Mutating a minibinder against a Methylococcaceae DUF2383 domain-containing protein

Target sequence: MRNFEQVKDVLDHGKALHDQIRNYYETLKQQADNSQIRLKMALDYLSRHEDEQKEMLERFEENARSAILDTWLQFAPSDHVEELLANAAPRPDMTVDEVVKMACAFDDALVTLYKEAAAEMDDPKARDVFNNLAEASEKEKQRIIRDTQQMLHEI

Starting minibinder, 65 residues: SSIERLEKLFDKVIDALENKESPDKIQELAEEFFKEAEKVKGSDDLSFFDFFFIFQKYVQEILSQ

Modelled complex:
Amino acid sequence: MRNFEQVKDVLDHGKALHDQIRNYYETLKQQADNSQIRLKMALDYLSRHEDEQKEMLERFEENARSAILDTWLQFAPSDHVEELLANAAPRPDMTVDEVVKMACAFDDALVTLYKEAAAEMDDPKARDVFNNLAEASEKEKQRIIRDTQQMLHEI
Amino acid sequence: SSIERLEKLFDKVIDALENKESPDKIQELAEEFFKEAEKVKGSDDLSFFDFFFIFQKYVQEILSQ
């Protein structure tokens, strides 16, 4: 169903998605055996990553001009993140590789979401907001890959 | 390299924690890791130091039991 939305509504949606992703990591952490310290550390790292992304969106909304935040767009957001969460049943035997792959998939879904929002913007300043968010999500994916590979390497 | 040595020390502490080695052994290995980590402190990779703080939390929790 098509709705008129403002830029701020897309940003609020992004913050809610980061909360949902964080809760998924926290659920996995609670289910993990106490001996799975590497997995628990990776989940703590990923949970912190989601908080940082949510805080970035909060700071942008606090500091952005109302003219940008109130800009209208016709956007029905894709459900890629929600679909990933619905299909990702938490398991106590999750590996670090599986969790990192899920984290990358969440970031790819966010890149898609923000690129779709950018495509619906006629205003170049509002379009830049979403293109910058897509770029930030891609950079965070690369950071996750780098950081988790370094810390999980045995040799 | 300093990063390679740090990664090896990290693995040793994690293995000791997972194998439930004595608190004295875990503390000795953790101190060696943190000493080596100080050599890379202030470099240009802040993301690595996020894992450092998380790691420190887990070591302190285990040693305080």

The site on this DUF2383 domain-containing protein was mostly helical. The target offered hydrophobic surface through Ile37, Met41, Tyr45, Met151 and Leu152, among charged residues that included Arg38, Asp44, Arg48, Arg143 and Asp147. The starting binder had three helices and could not be placed on it with confidence. All structures and binding effects here are predictions, not experimental findings.

The first candidate carried the binder mutations Asp11→Phe/Glu18→Leu, and predicted affinity fell. Both traded an acid on helix 1 for a hydrophobic side chain. Neither design docked convincingly, so there were no contacts to explain the drop.

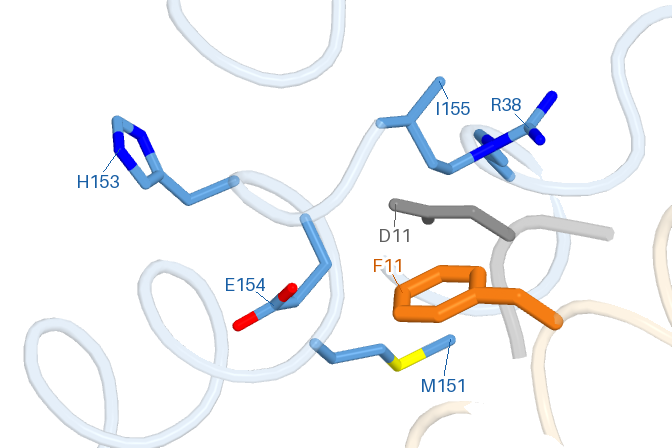
Asp11→Phe, with the old side chain gray, the new one orange, and target residues including Arg38 and Met151 blue. Only one of the repeated predictions is pictured each time, with dashes for its possible hydrogen bonds; the text goes by what most predictions agree on, which may be fewer bonds.

Phe10→Tyr/Ile14→Val/Glu18→Gln/Phe55→Pro, also made on the starting design, was computed to be unfavorable. Proline lacks a backbone amide hydrogen and may have disturbed helix 3, but with helix 1 altered too and the placement still uncertain, the cause stayed open.

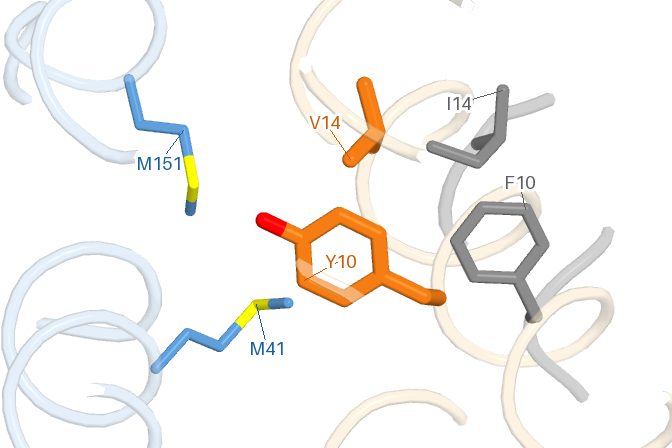
Phe10→Tyr/Ile14→Val near target Met41 and Met151, with the old binder laid onto the new pose.

With Glu7→Asn/Phe10→His, computed binding went down. Helix 1 lost a charge and exchanged a hydrophobic ring for a polar one, again with no reliable interface to interpret.

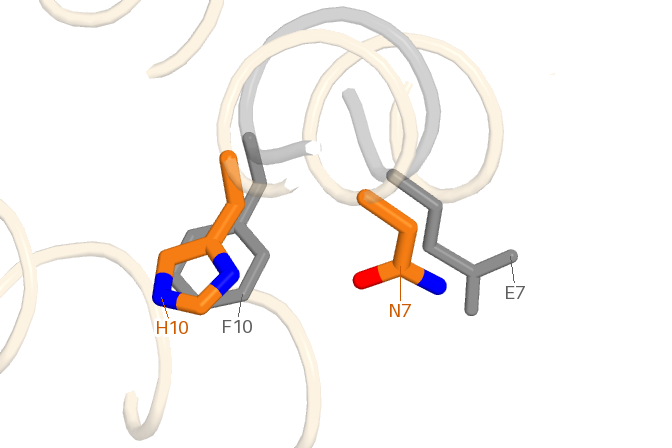
Glu7→Asn/Phe10→His, with the old binder laid onto the new pose and no target residue close enough to draw.

Glu7→Leu/Asp11→Glu/Glu18→Ala/Tyr58→Arg was less likely to bind than the start, by the model. Removing acids from helix 1 and adding arginine to helix 3 made the binder less negative, but its position on the target remained unresolved.

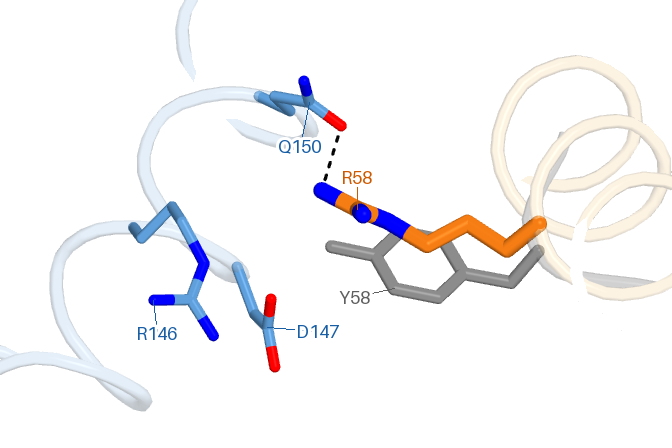
Tyr58→Arg near target Arg146, Asp147 and Gln150, with the old binder laid onto the new pose.

With Asp24→Glu/Ala30→Gly, predicted affinity rose, and this became the best design so far. The binder now adopted a defined pose, using helices 1 and 3. Both mutations lay on helix 2 and neither consistently touched the target, so their effect was presumably indirect, perhaps through how the helices settled together.

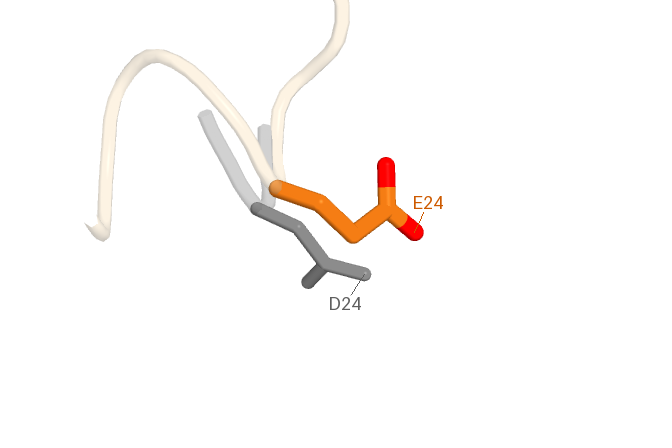
Asp24→Glu, with no target residue close enough to draw.

On that background, Asp15→Gly/Ser47→Thr/Phe51→Asp/Phe55→Tyr made the modelled interface deteriorate, and the pose became uncertain again. Binder Asp15 had formed a salt bridge with target Arg38, Ser47 had hydrogen-bonded to target Asp147, and Phe55 had rested on target Met41. Phe51 had sat against target Tyr45, Asp147, Thr148, Met151 and Leu152. A carboxylate probably suited that largely hydrophobic patch and its acid poorly, though any of the mutations could have contributed.

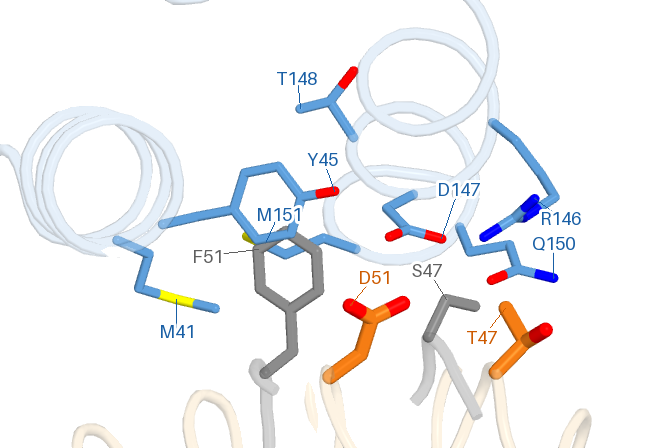
Phe51→Asp/Ser47→Thr among target residues including Tyr45, Asp147, Thr148 and Met151.

Asp50→Glu/Phe55→Leu sent computed binding up sharply, and both helix 3 mutations were carried forward. Binder Asp50 had already touched target Tyr45 and formed salt bridges with Arg48 and Arg143, but lay near the target acids Glu52 and Asp147. The longer glutamate kept the favorable contacts, packed against target Arg48 and His49, hydrogen-bonded to His49 and cleared Glu52, though not Asp147. Leu55 still met target Met41, which binder Ile14 now reached too, while binder Ile54 left target Arg48. The extra reach at position 50 was a plausible explanation, although it was not tested alone.

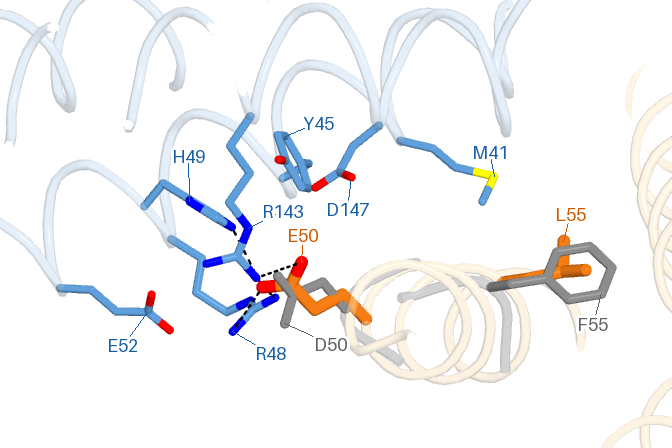
Asp50→Glu/Phe55→Leu with target Met41, Tyr45, Arg48, His49, Glu52, Arg143 and Asp147.

After Phe51→Leu/Tyr58→Ile, predicted affinity fell steeply. The binder could no longer be placed reliably. Phe51 had covered the patch around target Tyr45 and Met151, while Tyr58 had lain against target Ile37, Lys40, Met41 and Asp44, hydrogen-bonding to that aspartate. The smaller aliphatic replacements offered neither a broad ring nor a hydroxyl, suggesting that hydrophobicity alone was insufficient at one or both positions.

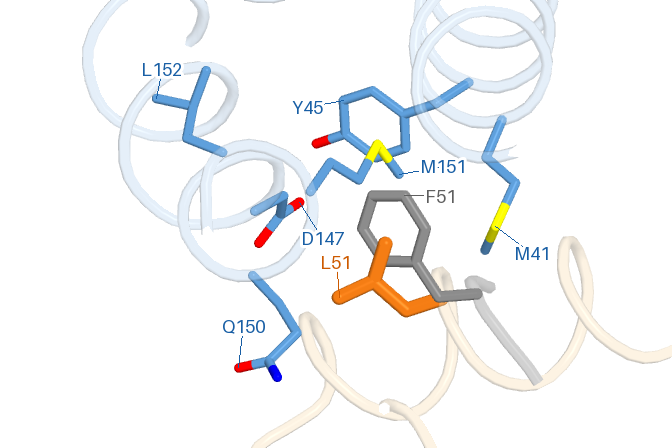
Phe51→Leu with target Met41, Tyr45, Asp147, Gln150, Met151 and Leu152.

Leu17→Met/Asp45→Tyr/Phe51→His/Phe52→Ile was computed to be unfavorable. Binder Met17 still touched target Ile37, loop position 45 lost a glancing contact with target Gln150, and position 52 had no persistent partner before or after. His51 kept the phenylalanine's neighbors and added a hydrogen bond to the backbone of target Asp147. Burying a more polar ring may have cost more than that bond returned, but the contacts gave no clear answer.

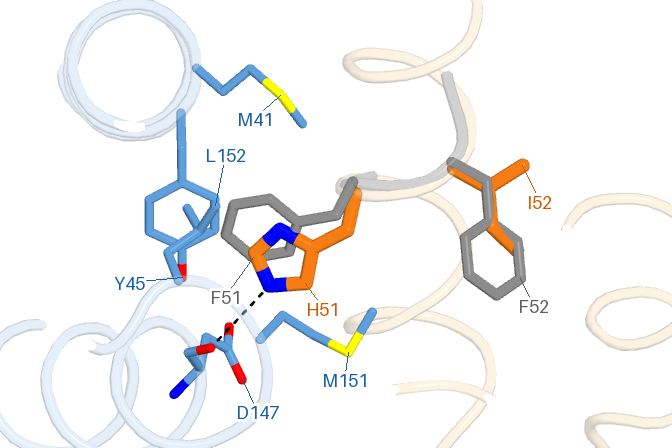
Phe51→His/Phe52→Ile with target Met41, Tyr45, Asp147, Met151 and Leu152.

The candidate with Glu50→Tyr/Tyr58→Trp was far less likely to bind, by the model, and had no dependable pose. Tyrosine at 50 could not replace the salt bridges to target Arg48 and Arg143, and the bulkier tryptophan at 58 lacked a hydroxyl for target Asp44. Either loss might have mattered.

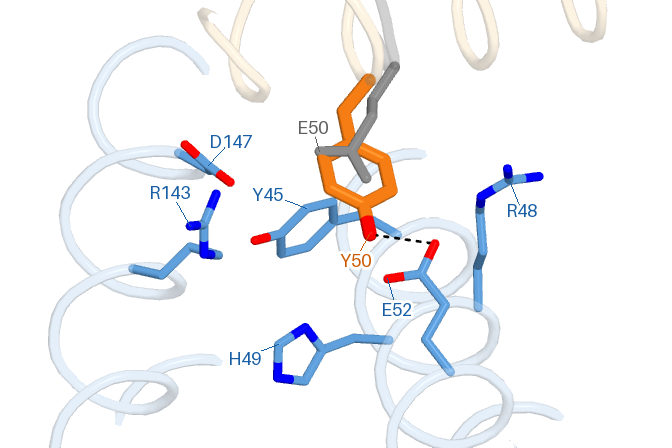
Glu50→Tyr with target Tyr45, Arg48, His49, Glu52, Arg143 and Asp147.

Ser47→Ala/Phe48→Ile left predicted affinity about the same and was not kept. Early in helix 3, alanine lay against target Asp147 as serine had, and isoleucine retained target Met151 while giving up Gln150. Binder Tyr58 also lost touch with target Ile37. Neither the hydroxyl at 47 nor the ring at 48 appeared essential.

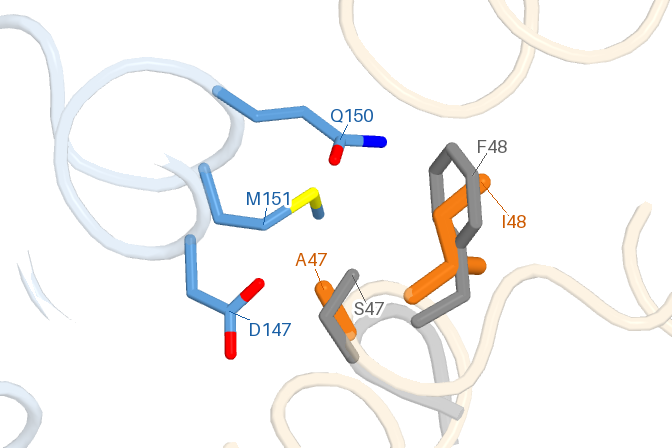
Ser47→Ala/Phe48→Ile beside target Asp147, Gln150 and Met151.

With Phe10→Tyr/Phe48→Met, the modelled interface improved, giving a new best design so far. On helix 1, Tyr10 preserved the ring's packing against target Met41 and Met151 and added a hydrogen bond to the Met151 backbone. Met48 kept target Met151 but not Gln150, and binder Tyr58 again left target Ile37. Those losses matched the preceding neutral candidate, which pointed toward the new hydrogen bond without excluding a benefit from methionine.

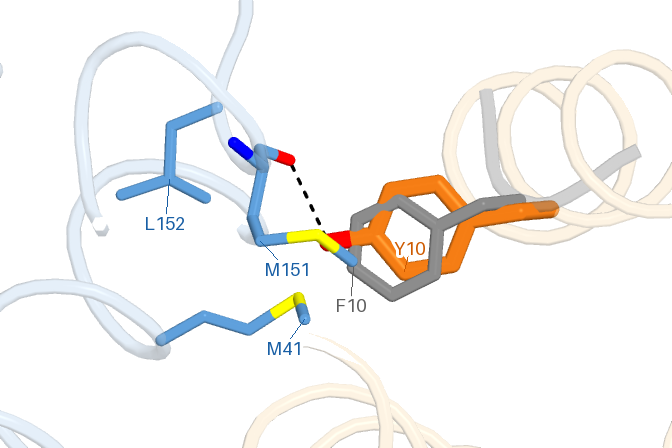
Phe10→Tyr beside target Met41, Met151 and Leu152.

Adding Glu7→Leu/Asp11→Asn/Lys41→Pro/Ser47→Gly was computed to be favorable, and all were retained. Where Glu7 had made no lasting contact, leucine reached target Met151. Asn11 replaced a salt bridge to target Arg38 with a hydrogen bond, binder loop position 41 stayed out of the interface, and Gly47 only brushed target Asp147 and Met151, where serine had packed against the aspartate. Fuller hydrophobic cover of Met151 could account for the gain, but so could altered backbone preferences around the loop.

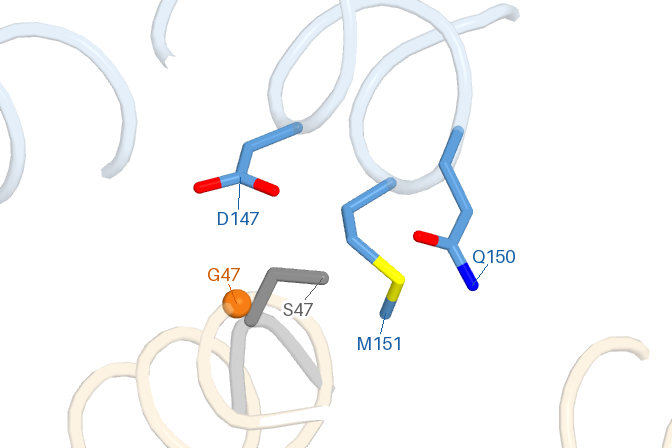
Ser47→Gly beside target Asp147, Gln150 and Met151.

The reversions Tyr10→Phe/Glu50→Asp brought computed binding down. Phe10 kept its packing but lost the hydrogen bond to the target Met151 backbone. Asp50 held target Arg48, lost Tyr45, His49 and Arg143, and lay near Glu52 instead of Asp147. This supported a role for the hydroxyl, the longer acid or both, without separating them.

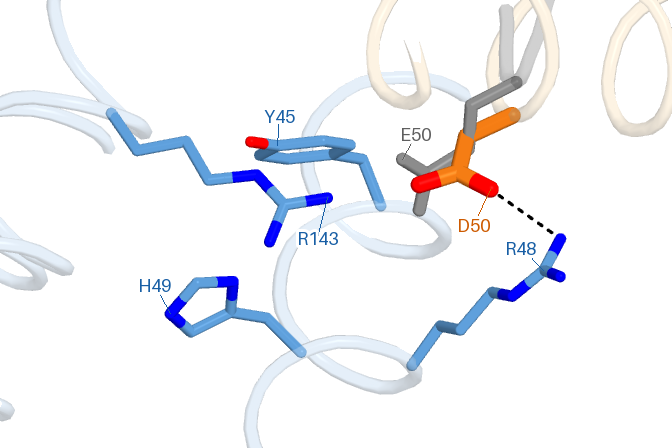
Glu50→Asp with target Tyr45, Arg48, His49 and Arg143.

With Glu18→Tyr/Glu50→Tyr, the modelled interface deteriorated severely, leaving no trustworthy placement. Binder Glu18 had nestled against target Ser35 and Ile37, hydrogen-bonded to the backbone of Ile37 and Arg38, and formed a salt bridge with Arg38. A carboxylate can accept backbone hydrogen bonds while pairing with arginine, which tyrosine probably could not reproduce. The charge at 50 was removed at the same time.

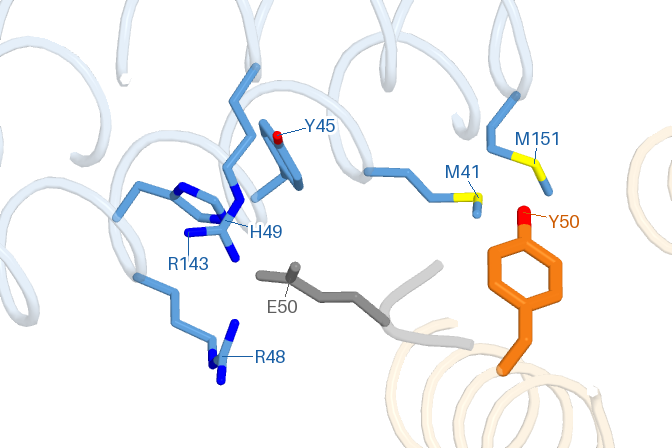
Glu50→Tyr near target residues including Tyr45, Arg48, His49 and Arg143, with the variant laid onto the earlier design's pose.

Glu50→Leu/Phe51→Tyr produced a large fall in predicted affinity, and the docking was again uncertain. Leucine offered no charge to target Arg48 and Arg143, while tyrosine added a hydroxyl to a ring that had been surrounded by target Met41, Tyr45, Asp147, Met151 and Leu152. Each mutation plausibly mismatched its surroundings.

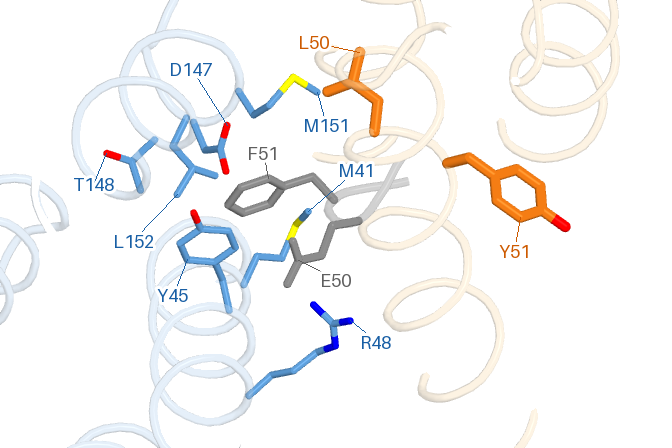
Glu50→Leu/Phe51→Tyr near target residues including Tyr45, Arg48, Asp147 and Met151, with the variant laid onto the earlier design's pose.

The best design overall combined Glu7→Leu/Phe10→Tyr/Asp11→Asn/Asp24→Glu/Ala30→Gly/Lys41→Pro/Ser47→Gly/Phe48→Met/Asp50→Glu/Phe55→Leu. It had a confidently modelled interface and was predicted to be far more likely to bind than the start.

Final sequence: SSIERLLKLYNKVIDALENKESPEKIQELGEEFFKEAEKVPGSDDLGMFEFFFILQKYVQEILSQ

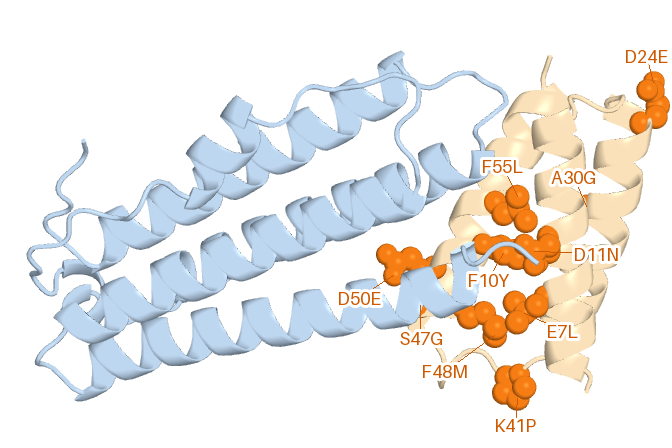
The final complex, with the target pale blue, the binder pale orange, and side chains that differ from the start as orange spheres.

The predictions favored a binder whose first and third helices covered the target's hydrophobic residues. Binder Leu7, Tyr10, Met48, Phe51 and Phe52 gathered around target Met151. Binder Tyr10, Ile14, Phe51, Ile54, Leu55 and Tyr58 covered target Met41, and binder Ile14 and Leu17 met target Ile37. The preferred designs had a nonpolar aromatic ring at 51, and tyrosines at 10 and 58 that hydrogen-bonded to the target's Met151 backbone and Asp44, respectively. Position 47 tolerated several small residues, and position 48 several hydrophobic ones.

Around that core, the predictions favored acids facing the target's arginines: glutamate at 50, long enough to engage target Arg48, His49 and Arg143 together, and Asp15 and Glu18 opposite target Arg38. Binder Lys57 likewise paired with target Asp44. The changes to avoid, although each was seen only alongside other mutations, were shortening or neutralizing Glu50, removing the acids at 15 or 18, putting an aliphatic or more polar residue at 51, and replacing Tyr58.